A phenylalanine on a strand sits at the heart of this site on YhbY, a ribosome assembly RNA-binding protein from a Tissierellia bacterium. Nearby, one helix supplies hydrophobic side chains and another presents arginine and lysine.

Target sequence: MLHPKQRAYLKKKAHHLDPVLHIGKSGLSQSFLNELDQALEKHELIKLRLLDNSPFDFAEQMEDLLRESRSEFVSRVGKTLVLYRKSFSLKPEERLLLPPVKK

Starting 78-residue minibinder: GPMTERELLEWVIEQVSYDEDEKEILGYAVKTGLLEELLEYLKKKAGRTSPSVLYVYMNIFFQEIREEMERARRRRRQ

Co-folded model of the target and the binder:
């Protein structure tokens, strides 16, 4: 789970990111979840776009998305969603260095 | 276990403490009497949700407050 300090750091890092995936007509399909897993492993911090034709409901389905992807929620602005997951596939120097917290 | 209203308020304050936009939104909620509505909304959600999911619900309510803040700003410019 992200500490509030870490979430704020990730929001700043994500501000200029371009979306790397879209949630489209098929919603949280297995194909989408596989692509999401690969993107999180490669980048750790990613931006998603919710397409207008998507049945994805932010209020109803966000818990399922976080559970299935094992990611953390960073932010949402309109149709843009930001997720984070630490990647052990990356070398340590390639990973985002989150601000330290007591716990 | 279920969070009390006081525990929820403390949790909300902690969440926003590093984010100036969220602090402004919370301040507007306090000033305009929306704080109780926010805490009631979160209390309904908190019993069976993880802290990460609870933050999602806070974000949802905060977006509604932000929209009200923008409408209020436009009214003053008129």
């Amino acid at each position: 789970m992200l500490h509030p300090k870490q979430r704020a750091y990730l929001k700043k890092k994500a501000h200029h990111l371009d979306p790397v995936l879209h949630i489209g007509k098929s919603g949280l399909s297995q194909s989408f979840l596989n692509e999401l897993d690969q993107a999180l492993e490669k980048h750790e911090l990613i931006k998603l776009r919710l397409l207008d034709n998507s049945p994805f409901d932010f209020a109803e389905q966000m818990e399922d998305l976080l559970r299935e992807s094992r990611s953390e929620f960073v932010s949402r602005v309109g149709k843009t969603l930001v997720l984070y997951r630490k990647s052990f596939s990356l070398k340590p120097e390639e990973r985002l260095l989150l601000p330290p917290v007591k716990k | 276990g279920p969070m009390t209203e006081r525990e929820l308020l403390e949790w909300v304050i902690e969440q926003v403490s590093y984010d100036e936009d969220e602090k402004e939104i919370l301040g507007y909620a306090v000033k305009t009497g929306l704080l109780e509505e926010l805490l009631e909304y979160l209390k309904k959600k908190a019993g069976r949700t993880s802290p990460s999911v609870l933050y999602v619900y806070m974000n949802i309510f905060f977006q509604e407050i932000r929209e009200e803040m923008e409408r209020a700003r436009r009214r003053r410019r008129q």

All structures here are models, and every effect on binding is computed from them rather than measured. Each round applies several swaps to the template, the best design so far, so explanations involving any single swap are inferences.

At the start, the binder's fourth helix lies across target Phe73, Met62 and Phe58. Binder Tyr18, in a loop, rests on target His3, Pro4 and Lys5, while binder Asp19 and Glu22 form salt bridges with target Lys11.

## Round 1: Along helix 4

Swapping Pro51 to Tyr, Ser52 to Asn, Asn59 to Tyr and Ile60 to Gln reduces predicted binding. Asn52, Tyr59 and Gln60 all gain hydrogen bonds to the target backbone. However, positions 56 and 60 stop packing against target Phe58, and binder Gln63 loses its bond to target Arg76. The new polar contacts may not repay those losses.

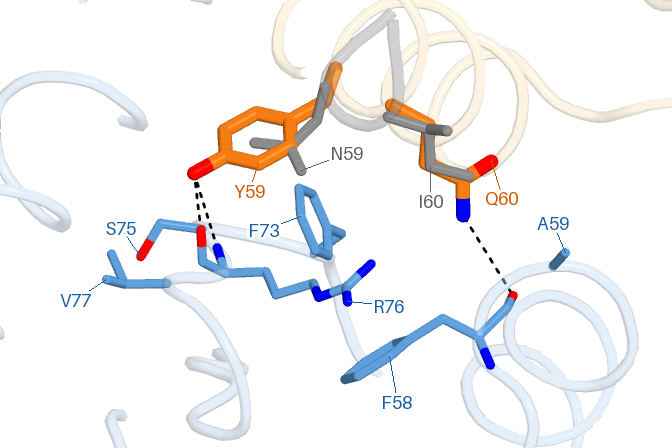
Asn59 to Tyr and Ile60 to Gln near target Phe58, Phe73 and Arg76, with old side chains gray, new ones orange and target residues blue. These views use one predicted model apiece and draw its polar contacts as dashes; a bond that most other predictions lack is treated as absent in the text.

## Round 2: Helices 2 and 4

Asp21 to Glu, Ser52 to Glu, Tyr55 to Phe and Asn59 to Ser improve predicted binding. The longer Glu21 reaches target Lys11 for a salt bridge. Glu52 gives up serine's bond to target Glu72 but touches target Met1 and Leu66 and bonds to the Phe73 backbone, perhaps offsetting the like charge of Glu72. Phe55 lacks the hydroxyl that bonded to target Lys11, yet still covers target Arg7 and Phe73. All four swaps enter the template.

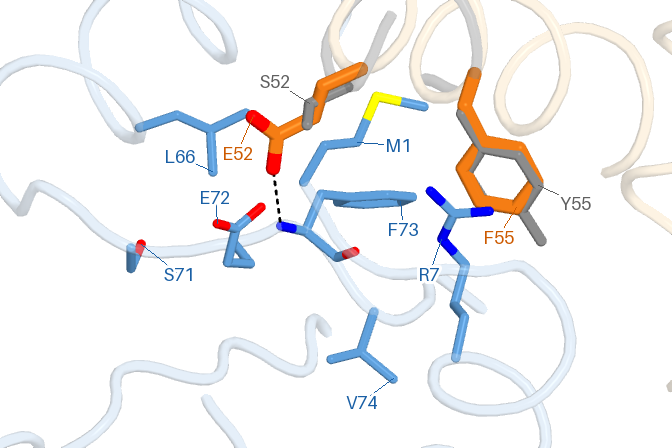
Ser52 to Glu and Tyr55 to Phe beside target Arg7, Leu66, Glu72 and Phe73.

## Round 3: Helices 1 and 4

With Gln15 to Lys, Glu52 to Asp, Ile60 to Leu and Arg66 to Thr, the design ranks far worse. The shorter Asp52 stays near target Glu72 but loses target Leu66 and the backbone bond, plausibly leaving repulsion without compensation. Lys15 drops the hydrogen bond to target Arg7, and Leu60 leaves target Phe58.

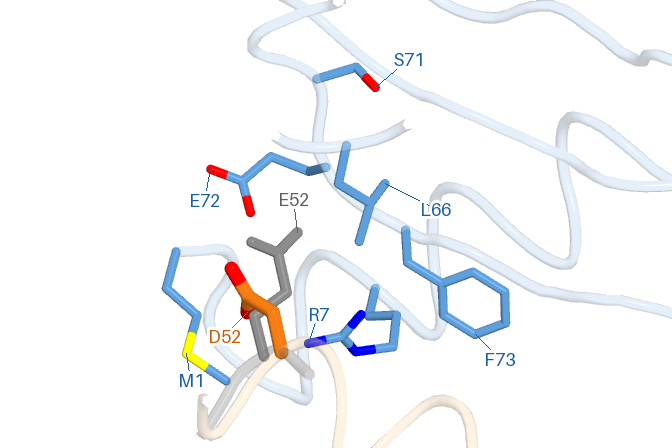
Glu52 to Asp near target Leu66, Glu72 and Phe73.

## Round 4: Positions 14, 55, 60, 63

Glu14 to Leu, Phe55 to Tyr, Ile60 to Met and Gln63 to Thr are predicted to be damaging together. Tyr55 regains its bond to target Lys11, but binder Glu21 loses its salt bridge there. Thr63 appears too short to reach target Arg76 and Gly78 as glutamine does.

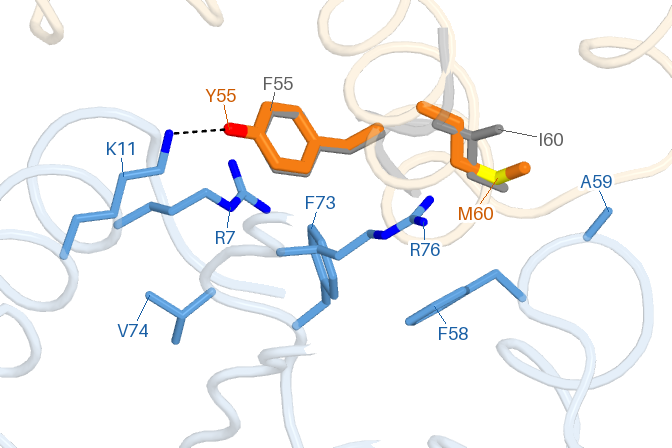
Phe55 to Tyr and Ile60 to Met with target Lys11, Phe58 and Phe73.

## Round 5: Loop and helix 4

Tyr18 to Phe, Val56 to Ser, Ser59 to Arg and Arg66 to Lys sharply reduce predicted binding. The binder cannot be placed reliably, so its new contacts are unknown. One suspect is polar serine replacing valine against hydrophobic target Met62 and Phe73.

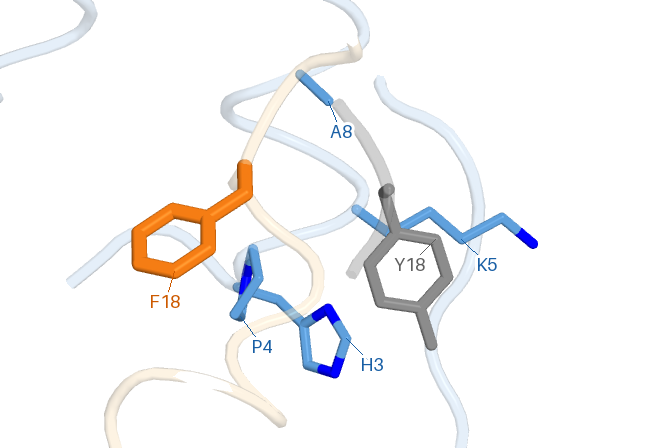
Tyr18 to Phe, overlaid on the template's pose, near target His3, Pro4 and Lys5.

## Round 6: Positions 14, 18, 19, 53

The variant carrying Glu14 to Leu, Tyr18 to Trp, Asp19 to Gln and Val53 to Asn ranks much worse. Trp18 and Asn53 keep their predecessors' partners. Neutral Gln19, though, exchanges a salt bridge to target Lys11 for a hydrogen bond, and binder Glu52 loses its backbone bond. Either could contribute.

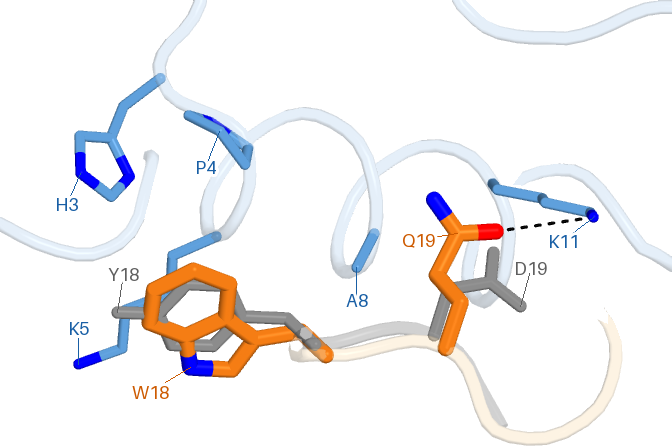
Tyr18 to Trp and Asp19 to Gln beside target Pro4, Ala8 and Lys11.

## Round 7: Positions 21, 56, 60, 63

After Glu21 to Met, Val56 to Ile, Ile60 to Val and Gln63 to Met, predicted binding is greatly reduced. Ile56 adds contact with target Phe58, and Val60 keeps the existing packing partners. The methionines are likelier culprits, forfeiting a salt bridge to target Lys11 and the bond to the target Gly78 backbone.

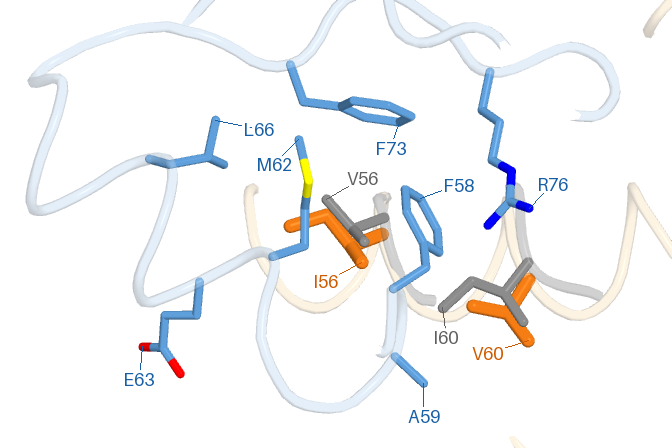
Val56 to Ile and Ile60 to Val with target Phe58, Met62 and Phe73.

## Round 8: Positions 21, 55, 56, 63

Combining Glu21 to Asn, Phe55 to Tyr, Val56 to Leu and Gln63 to Ile ranks worse. Leu56 also reaches target Phe58, but Asn21 and Ile63 surrender the same two polar links. Again, extra hydrophobic contact seems insufficient to replace them.

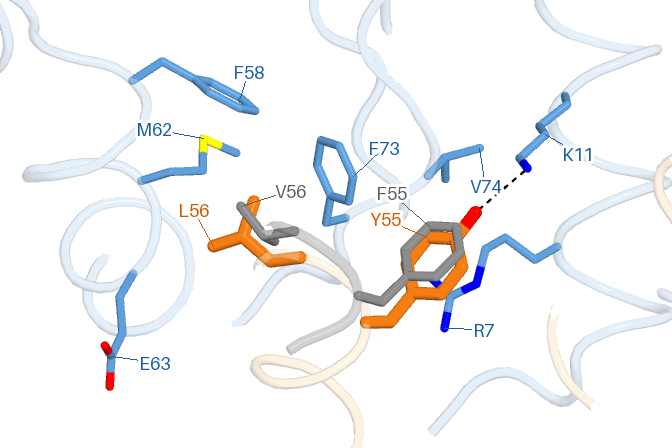
Val56 to Leu and Phe55 to Tyr near target Lys11, Phe58 and Phe73.

## Round 9: Positions 19, 56, 59, 63

Asp19 to Gly, Val56 to Ile, Ser59 to Lys and Gln63 to Arg are predicted to be very damaging, and no dependable complex emerges. Removing an acid from beside target Lys11 while adding positive charge near target Arg76 may spoil the electrostatic match.

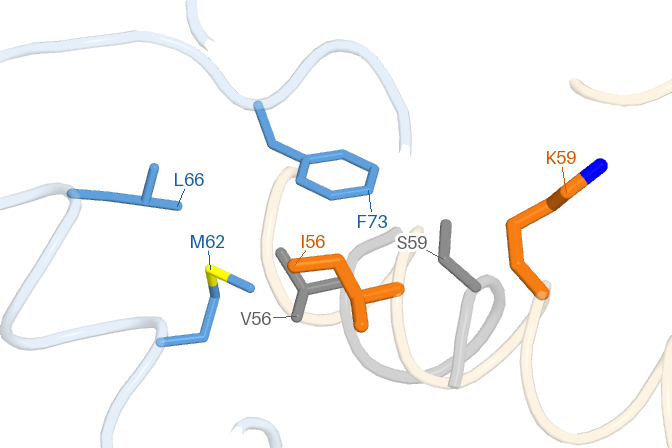
Val56 to Ile and Ser59 to Lys with target Met62, Leu66 and Phe73.

## Round 10: Positions 14, 18, 56, 57

Glu14 to Phe, Tyr18 to Met, Val56 to Thr and Tyr57 to Phe rank far worse, leaving the binding mode uncertain. Positions 14 and 57 only graze the target in the template. That points tentatively to the lost Tyr18 ring, or to Thr56 bringing a hydroxyl into a hydrophobic contact.

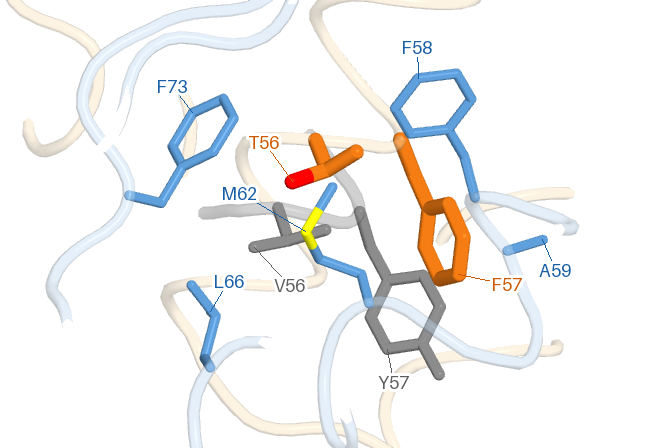
Val56 to Thr and Tyr57 to Phe with target Ala59, Met62 and Phe73.

## Round 11: Positions 18, 55, 56, 60

With Tyr18 to Phe, Phe55 to His, Val56 to Arg and Ile60 to Thr, predicted binding falls steeply. There is no trustworthy arrangement to inspect, but three hydrophobic residues facing target Phe73 and Phe58 become polar or charged, a likely mismatch.

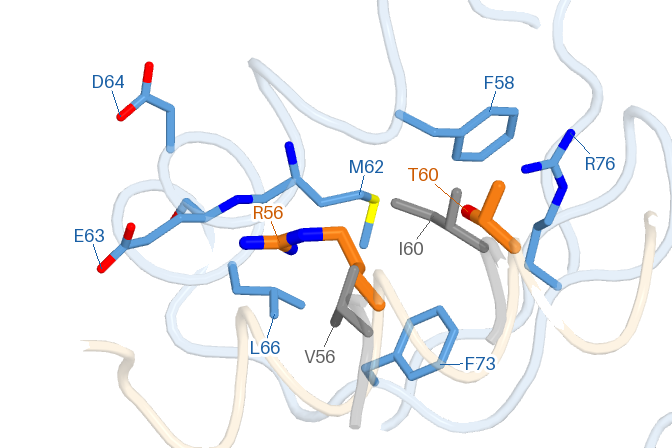
Val56 to Arg and Ile60 to Thr, overlaid on the template's pose, near target Phe58, Met62 and Phe73.

## Round 12: Positions 15, 22, 53, 60

Gln15 to Asn, Glu22 to Leu, Val53 to Ile and Ile60 to Val are predicted to be advantageous. Asn15 still bonds to target Arg7, Ile53 still meets target Glu63, and Val60 retains target Phe58 and Ala59. Leu22 actually loses a salt bridge to target Lys11, although binder Asp19 and Glu21 keep theirs. The contacts don't explain the gain. This variant becomes the template.

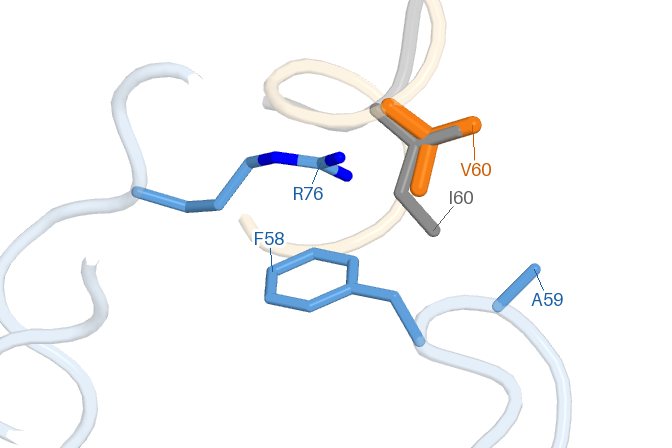
Ile60 to Val beside target Phe58, Ala59 and Arg76.

## Round 13: Positions 18, 21, 53, 55

Tyr18 to His, Glu21 to His, Ile53 to Val and Phe55 to Tyr strongly reduce predicted binding. The smaller His18 ring loses target His3, His21 merely brushes target Lys11, and binder Asn15 releases target Arg7. Together these suggest a looser fit at the target's N-terminal end.

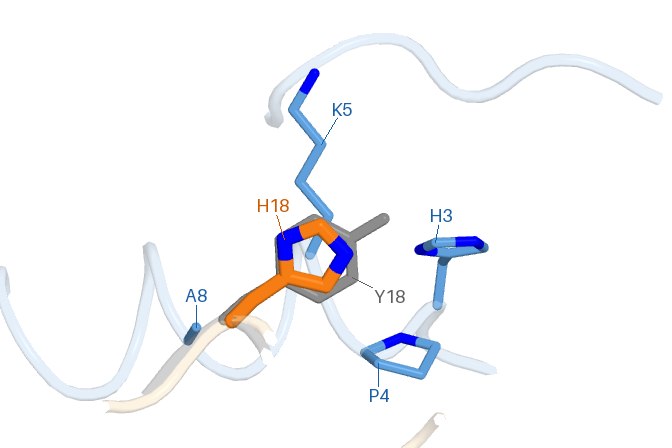
Tyr18 to His near target His3, Pro4 and Lys5.

## Round 14: Positions 18, 19, 52, 66

Changing Tyr18 to Glu, Asp19 to Gln, Glu52 to Arg and Arg66 to Lys gives a design that ranks far worse and cannot be positioned with confidence. Arg52 might in principle complement target Glu72, but any benefit may be swamped by removing the binder loop's ring and its Asp19 salt bridge.

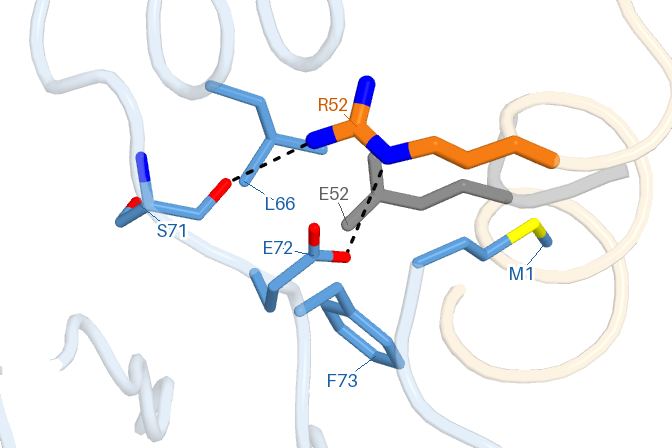
Glu52 to Arg with target Leu66, Glu72 and Phe73.

## Round 15: Positions 19, 21, 22, 53

Asp19 to Glu, Glu21 to Asn, Leu22 to Asn and Ile53 to Phe are predicted to be highly damaging. Glu19 preserves one salt bridge to target Lys11, but Asn21 loses the other. Bulky Phe53 reaches target Leu66 as binder Glu52 loses it, so that contact may be only a trade.

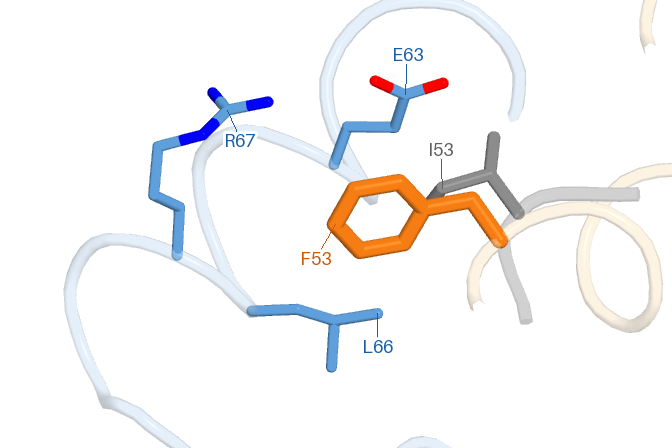
Ile53 to Phe beside target Glu63, Leu66 and Arg67.

## Round 16: Positions 52, 55, 60, 63

With Glu52 to Ser, Phe55 to Tyr, Val60 to Ile and Gln63 to Glu, predicted binding is reduced. Ser52 restores the hydrogen bond to target Glu72 but abandons target Leu66 and Phe73. Binder Glu63 keeps the bond to target Gly78 while losing contact with target Arg76. Relieving the like-charge pair apparently doesn't cover these costs.

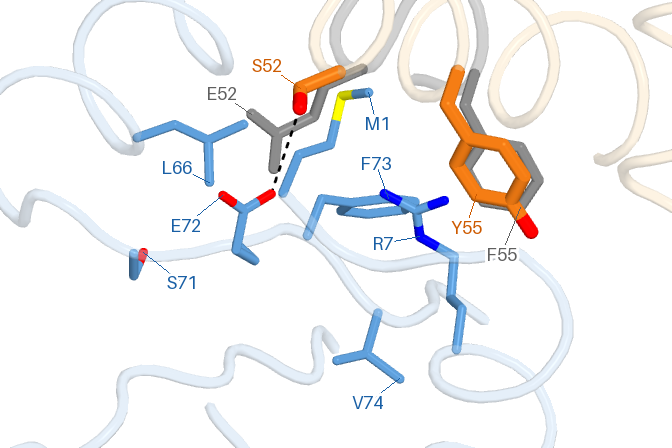
Glu52 to Ser and Phe55 to Tyr near target Arg7, Glu72 and Phe73.

## What the predictions favor

The best design comes from round 12 and ranks far better than the start. It carries Gln15 to Asn, Asp21 to Glu, Glu22 to Leu, Ser52 to Glu, Val53 to Ile, Tyr55 to Phe, Asn59 to Ser and Ile60 to Val.

Final sequence: GPMTERELLEWVIENVSYDEELKEILGYAVKTGLLEELLEYLKKKAGRTSPEILFVYMSVFFQEIREEMERARRRRRQ

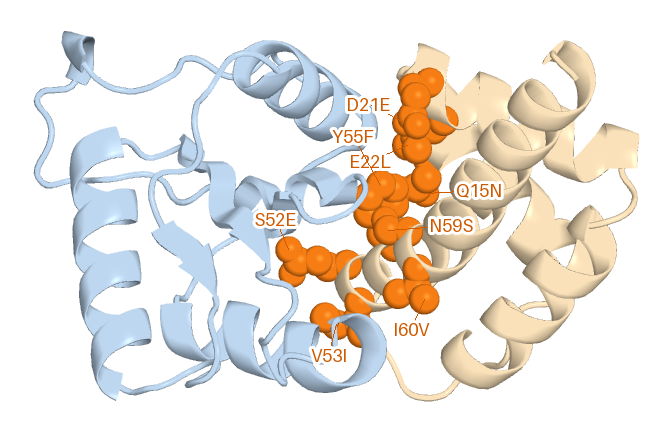
The final complex, with the target pale blue, the binder pale orange and side chains changed from the start as orange spheres.

The predictions favor a compact hydrophobic face on binder helix 4, with Phe55, Val56 and Val60 covering target Phe73, Met62 and Phe58, and a small Ser59 alongside. Flanking it, binder Glu52 and Gln63 have the length and polarity to bond to the target backbone. At the target's N-terminal end, the preferred binder residues are Tyr18 for packing, an amide at 15 for target Arg7, and acids at 19 and 21 for target Lys11.

Although no swap is tested alone, the predictions argue against polar or larger residues at binder position 56, positive charge at 59, shortening Glu52, neutralizing 19 or 21, and replacing Tyr18 or Gln63.